Student: An alanine sits at the start of a helix in our target, a Fur family transcriptional regulator from Bacteroidota, with its backbone open to hydrogen bonding.

The target sequence is MTTNERLERLLINKGIRPTALRILIFRTLQEKENALSLADLEAELKTVDKSTIYRTLSVLLQHTLIHSIDDGEGITKYGACPDGCTCNAAEHSGFSDLHLHFTCEHCHRTYCFRGMPVPKVNVPEGFQIHSANYMLMGLCPECEKYKH

The starting binder is MSLRSLFTLFEILRMLLEGEPKAPKRARELFKKAERNMKEMIRSGYKNEEESKERLAELLLEGFQILDAFMERKAQ

Folding the sequences together gives this model.
């Protein structure tokens, strides 16, 4: 089974009709180690207009195939969620989707560190957590030479 | 856009067209032009790679837009 056939089936399983742009954009996000901004996607998909890309992202977000984050520098970026959501929400008291992000302050890439455990935190009684983001800022290995 | 990304887009368009026998004629025409462009680039040993990549990207993405519009209408 090819990668594109696997992505088509994943979209169907999430209740999304697998159109060409939905497969293309989802695969583009999945192939990157780093999250991409709307501007990154516009540059990658030159002839597809911004509103069409944004509508496609909205469908993928709504069906939990991708997530959005602020990259720590004021830019919204999008990353692919894990296939099939292997973490059951019941296993992790509301943190099943939490993973580490790292933004390099030199190259401005935002990495998604999937598969790394995020420590469980205890919050005061009565607080309801609706979302969380674990964001690290610093220099990536390719940019470490710019530190002083 | 990288050459690897362009070959990926080519394969996606081929796959979707194979699954849609009623796809618009123009989408198939754009795919054939993209295939020809890709074969010419390979045959020339990538002599005009950047120009060919731009042309290939234009053909493929237009083909996707036409096929997407068709599939949206079919779903309604």

How does the binder meet that alanine?

Tutor: That is target A20. Binder D68, in helix 3, hydrogen bonds to its backbone and that of neighboring L21, while binder L16 and F64 rest against it. Binder helix 1 also lies across target N4, I23, L24 and R27. All structures and binding changes here are computed by a model, not measured.

Student: With that as the parent sequence, what does D68P do?

Tutor: Predicted affinity decreases. Besides making those hydrogen bonds, the aspartate lies against target T19, A20 and L21, whereas the mutant cannot be placed reliably. Proline's side chain accepts no hydrogen bonds and may distort helix 3, and either could explain the loss.

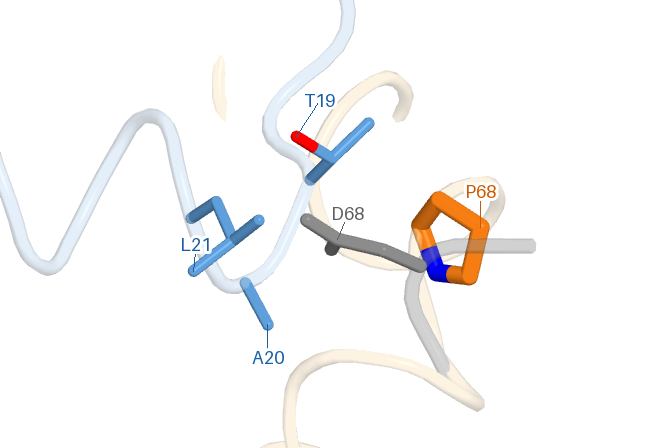
D68P laid onto the parent's pose, with the old side chain gray, the new one orange, and target T19, A20 and L21 blue. In every panel, a dashed line is a polar contact in that particular model; only those that persist from model to model count as bonds in the text.

Student: What about E58N, in the same helix?

Tutor: It gives a large predicted gain and becomes the parent sequence. The glutamate has no lasting target contact, and the asparagine only grazes target T47. Farther away, binder S2 gains a hydrogen bond to target E44, and binder R4 a salt bridge with target E31. Those may contribute, but the contacts at position 58 do not explain so large a change.

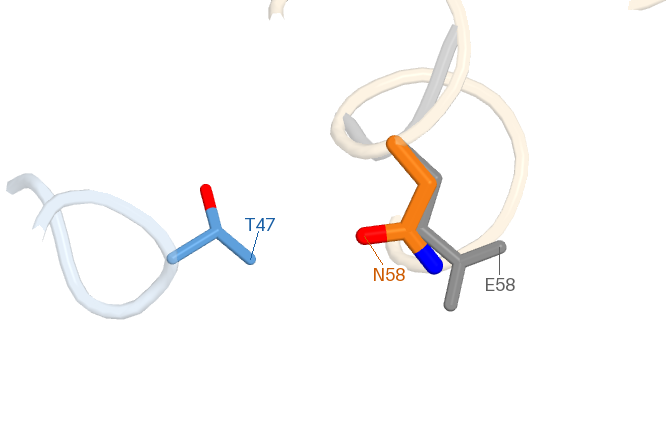
E58N beside target T47, with the old binder laid onto the new pose.

Student: And D68G?

Tutor: The predicted effect is strongly negative. In this parent, binder D68 rests on target T19, and with glycine no dependable binding arrangement emerges. Glycine and proline both remove the carboxylate and both suit helices poorly, so lost contact and a weakened helix remain possible causes.

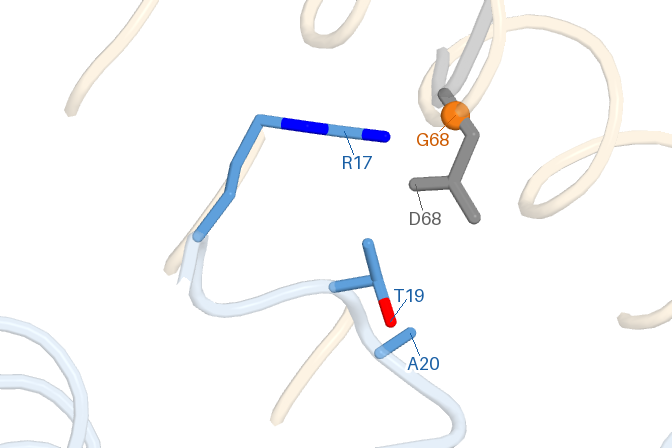
D68G laid onto the parent's pose, near target R17, T19 and A20.

Student: How does M1Y fare, at the binder's N-terminus?

Tutor: Predicted affinity falls steeply. The methionine sits in a loop and leans on target L45, while the tyrosine mutant has no convincing placement. A rigid ring may fit this target loop less well than a flexible chain does.

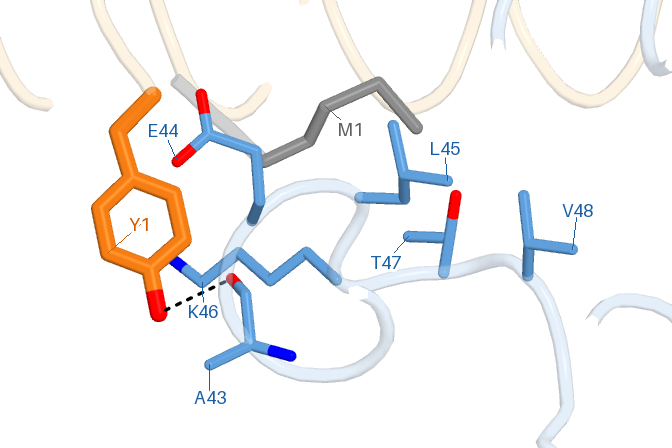
M1Y beside the target stretch from A43 to V48.

Student: Suppose we combine M1R+L9F+M71L.

Tutor: That brings a large predicted loss. In the parent, binder M1 meets target L45, binder L9 in helix 1 meets target L24, and binder M71 in helix 3 brushes target R17. The mutant's pose is too uncertain to read. Charge, bulk and shape change together, so no single mutation can take the blame.

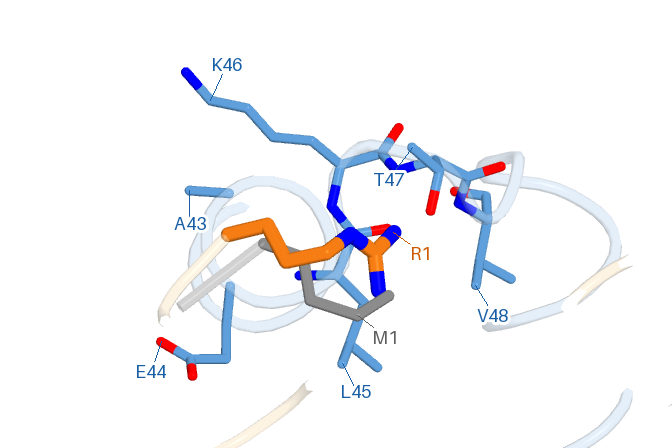
M1R from the triple mutant, laid onto the parent's pose near target A43 to V48.

Student: What happens with N58L?

Tutor: Predicted affinity is about the same, so the parent sequence keeps N58. The asparagine's faint touch on target T47 disappears with leucine, while binder F64 picks up target L21. Neither side chain does much at the interface here, which may be why polar and nonpolar serve equally.

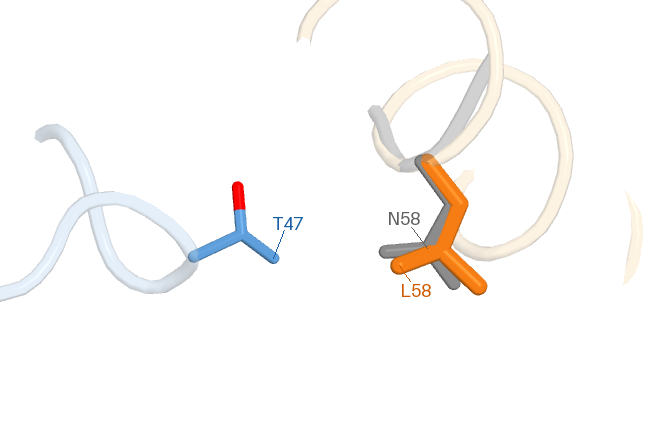
N58L near target T47.

Student: E11D keeps the charge but shortens a helix 1 side chain. What follows?

Tutor: The predicted effect is negative. The glutamate only skims target N4 and R27, whereas the aspartate hydrogen bonds to N4, so the contacts do not account for the loss. Aspartate's lower helix propensity is one possibility. A new hydrogen bond does not guarantee a better design.

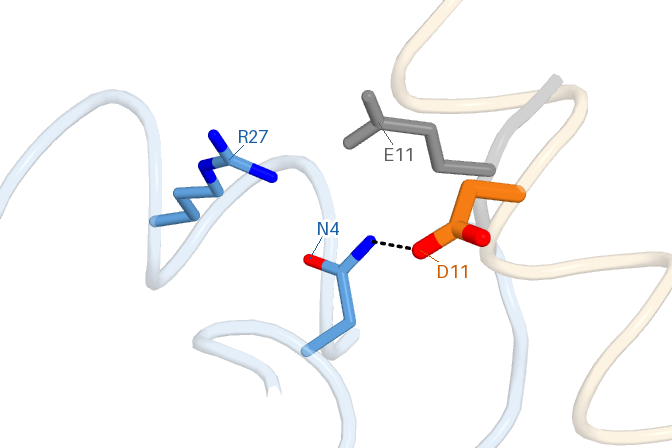
E11D with target N4 and R27.

Student: And next door, I12V?

Tutor: Predicted affinity decreases sharply. The isoleucine nestles among target N4, A20, I23 and L24, bridging two target helices, and the valine mutant finds no reliable pose. Valine is just one carbon smaller, which suggests that this largely hydrophobic patch needs isoleucine's full reach.

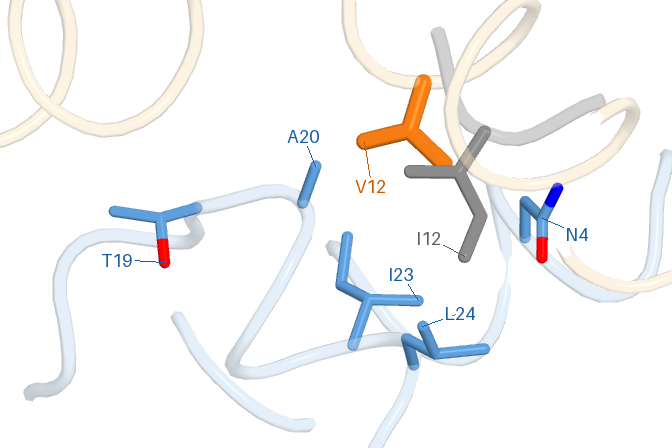
I12V among target N4, T19, A20, I23 and L24.

Student: What does L16N do, a turn farther along?

Tutor: It causes a large predicted loss. Leucine covers target A20, but asparagine merely grazes target E8. Binder I12 also loses target L24, binder M15 loses target E8, and binder T8 trades packing for a hydrogen bond at target R27, whose positive charge now lies near binder R4. A polar amide probably suits the alanine's methyl group poorly, loosening the packing along helix 1.

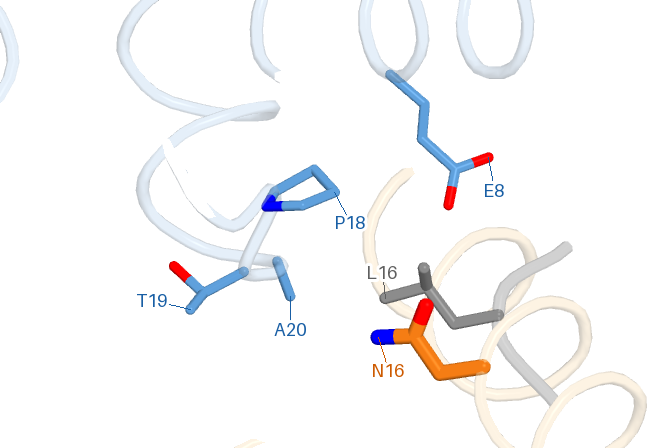
L16N with target E8, P18, T19 and A20.

Student: How about M1V?

Tutor: Predicted affinity goes down. Valine lies against target K46 instead of L45, the methionine's hydrophobic partner. Taken with the tyrosine mutant, this suggests that a long, flexible, nonpolar chain fits L45 better than a short branched one or a ring.

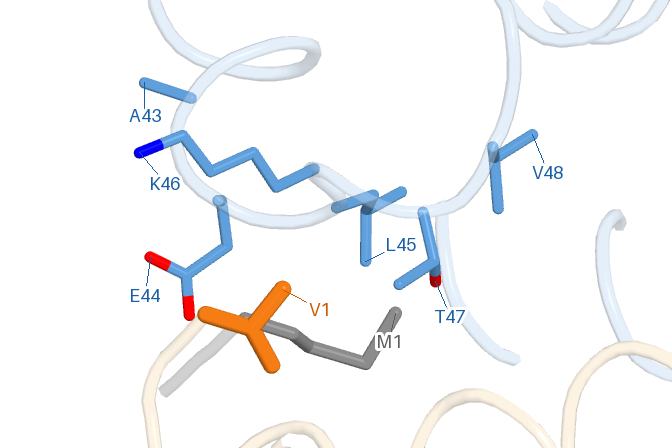
M1V along target A43 to V48, including L45 and K46.

Student: What is the effect of M15I?

Tutor: A large decrease in predicted affinity. From helix 1, the methionine stretches over target N4, E5 and E8, but with isoleucine the binder's placement is unresolved. Even polar residues offer carbon surfaces for packing, and a side chain branched close to its backbone may be unable to follow them.

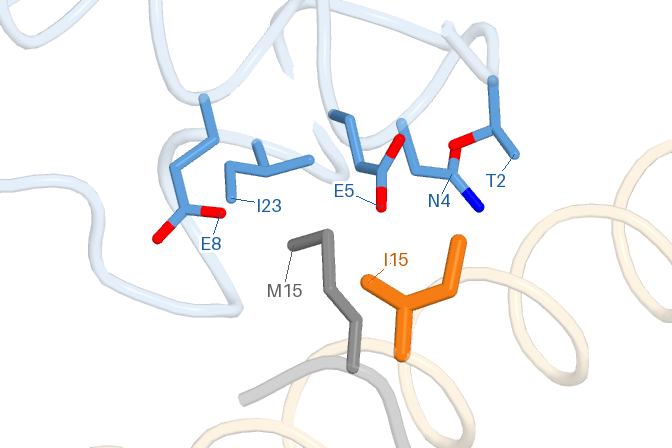
M15I with target T2, N4, E5, E8 and I23.

Student: Back in helix 3, what about A57N?

Tutor: Predicted affinity increases, and the parent sequence now carries N57 and N58. Both alanine and asparagine make only glancing contact with target T47. Elsewhere, binder F64 gains target L21 and V48, binder D68 gains packing against target A20, and binder L61 loses target V48. The benefit may therefore come from how helix 3 settles onto the target.

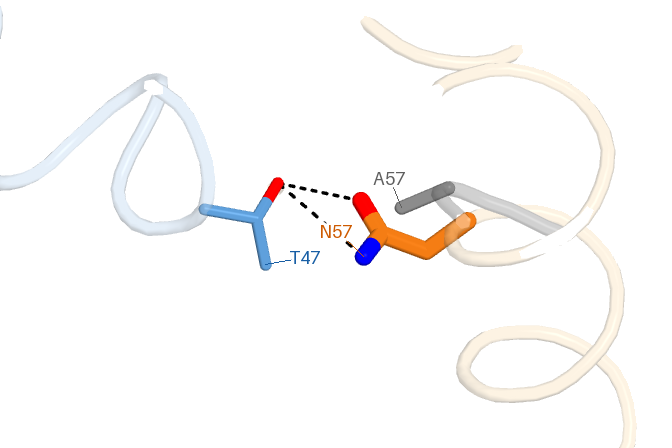
A57N beside target T47.

Student: How does M71Q compare with that parent?

Tutor: It shows a predicted loss. The methionine lies against target R17 and P18. Glutamine instead contacts target T19, hydrogen bonds to the backbone of target A20, and has a backbone hydrogen bond with target R17. The pose shifts too: binder L61, F64 and Q65 gain packing, while binder M1, S5 and T8 lose their contacts with target L45, E44 and R27, respectively. The new interactions apparently do not repay those given up.

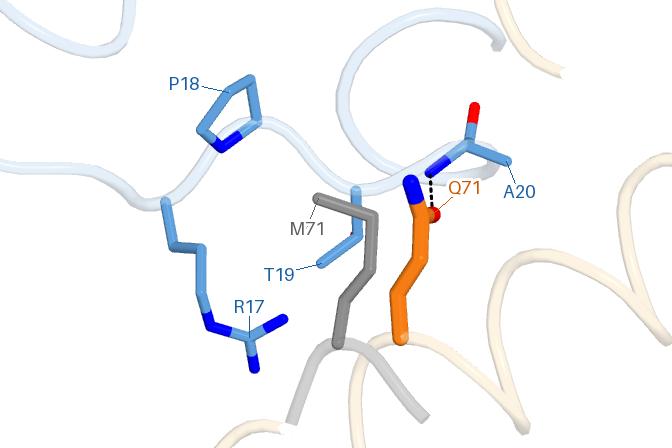
M71Q with target R17, P18, T19 and A20.

Student: And M71K?

Tutor: Here the predicted loss is large. Lysine hardly reaches target R17 and P18, where methionine packs, and its positive charge may be repelled by the arginine. Both polar replacements suggest that this target loop prefers a nonpolar partner at binder position 71.

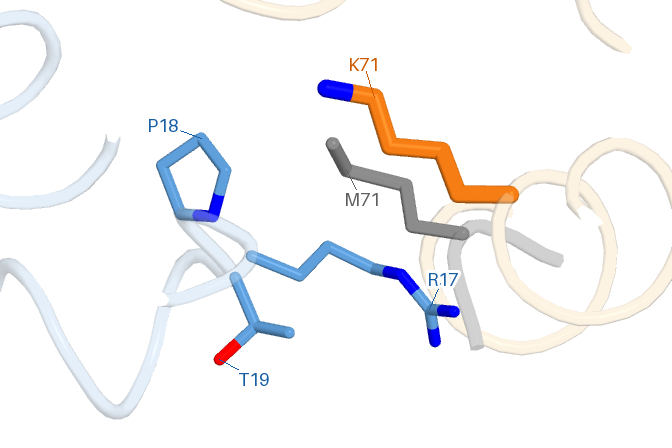
M71K with target R17, P18 and T19.

Student: What comes of N57A+N58L+F64D?

Tutor: The predicted effect is positive, and this mutant becomes the parent sequence. Binder A57 and L58 both press against target T47, which the asparagines scarcely engage. At binder position 64, phenylalanine covers target A20, L21 and V48, whereas aspartate sits against target T19 and A20 and hydrogen bonds to the backbone of A20 and L21. Binder D68 gives up those same bonds. In helix 1, binder L9 gains target A20, and binder L16 gains target E8 and T19.

Student: Can any one mutation take the credit?

Tutor: Indirectly, F64D can. It is the only difference from the earlier N58L mutant, which merely matches an older, lower-ranked parent. Backbone NH groups at the start of a helix lack partners within it, so a carboxylate suits them, and position 64 may present it better than position 68.

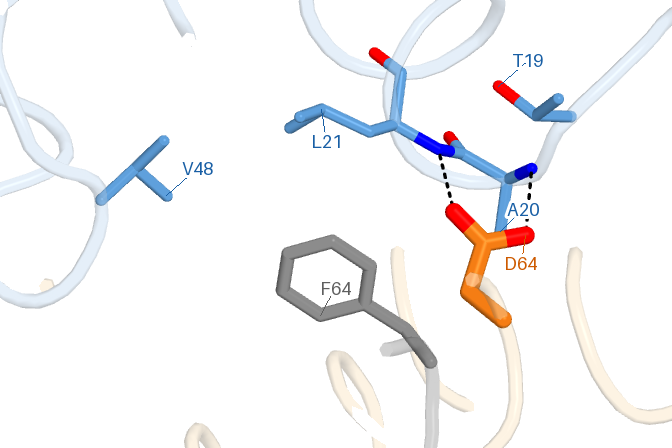
F64D from the triple mutant, with target T19, A20, L21 and V48.

Student: What about A57G+L58E+E72W?

Tutor: Predicted affinity is essentially unchanged, and the parent sequence stays. Glycine and glutamate reduce the packing on target T47 to a light touch, while tryptophan lies against target R17 just as binder E72 does. These helix 3 positions may be tolerant, or opposing effects may cancel.

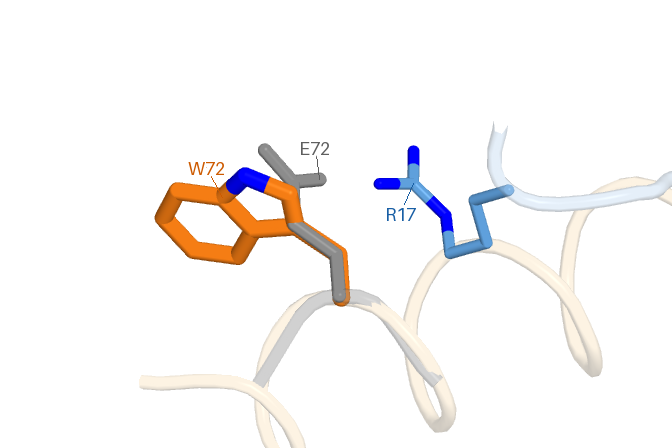
E72W from the triple mutant, beside target R17.

Student: How does L16F do?

Tutor: The predicted effect is neutral, so leucine is kept. Phenylalanine retains target E8, T19 and A20 and adds target P18 and I23, while binder L13 gains target A20. However, binder I12 loses target L24 and binder M71 loses target R17. The ring seems to fit, but redistributes packing without net benefit.

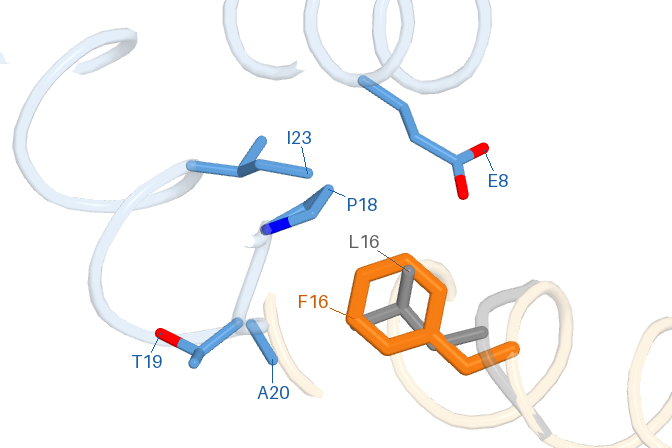
L16F among target E8, P18, T19, A20 and I23.

Student: And G19A?

Tutor: Predicted affinity holds roughly level, and the mutation is not carried forward. Neither residue at this helix 1 position has a persistent target contact. Binder R4 comes close to the like charge of target R27, with no evident net cost.

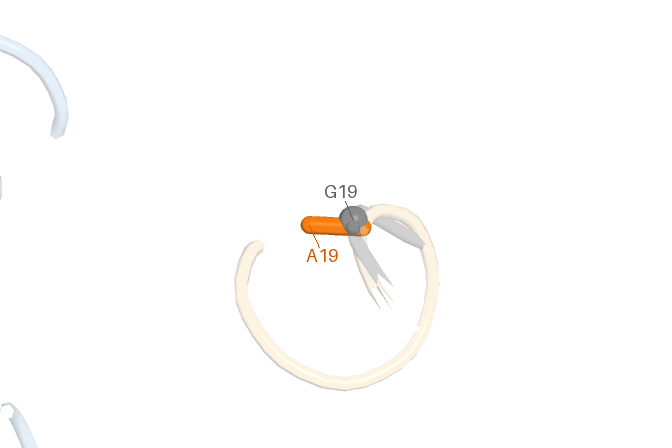
G19A, with no target residue near enough to be drawn.

Student: Which design is best overall?

Tutor: The one produced by N57A+N58L+F64D. Since position 57 returns to alanine, it differs from the start only by E58L+F64D. Its predicted affinity is far higher than the start's, and its interface is modelled with confidence.

Its sequence is MSLRSLFTLFEILRMLLEGEPKAPKRARELFKKAERNMKEMIRSGYKNEEESKERLALLLLEGDQILDAFMERKAQ

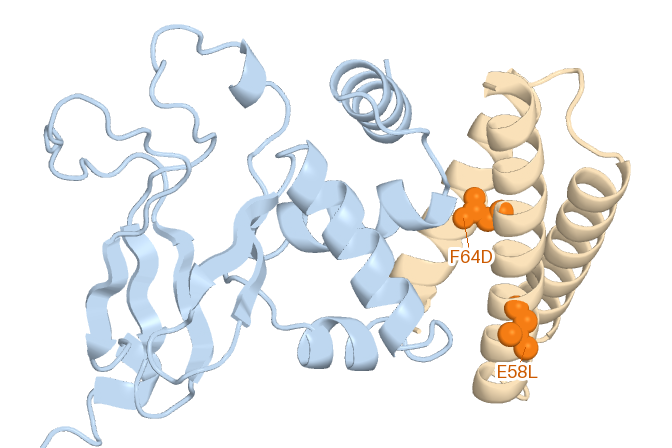
The whole final complex, with the target pale blue, the binder pale orange, and the side chains changed by E58L+F64D as orange spheres.

Student: So what does this target want from a binder?

Tutor: The predictions favor an aspartate capping the backbone of target A20 and L21, best supplied here by binder D64, with binder D68 forming a salt bridge to target R17. Alongside, they favor a nonpolar face on binder helix 1: L9 and the full reach of I12 against target A20 and L24, flexible M15 across target N4, E5 and E8, and leucine or phenylalanine at position 16.

At the edges, they favor methionines at binder positions 1 and 71, against target L45 and R17. The best design also has binder S2 and S5 hydrogen bonding to target E44, binder R4 pairing with target E31, and binder A57, L58 and L61 covering target T47 and V48, though positions 57 and 58 accept some variety.

On the binder, the predictions argue against shortening E11 or I12, putting isoleucine at 15, valine or tyrosine at 1, polar side chains at 16 or 71, and proline or glycine at 68.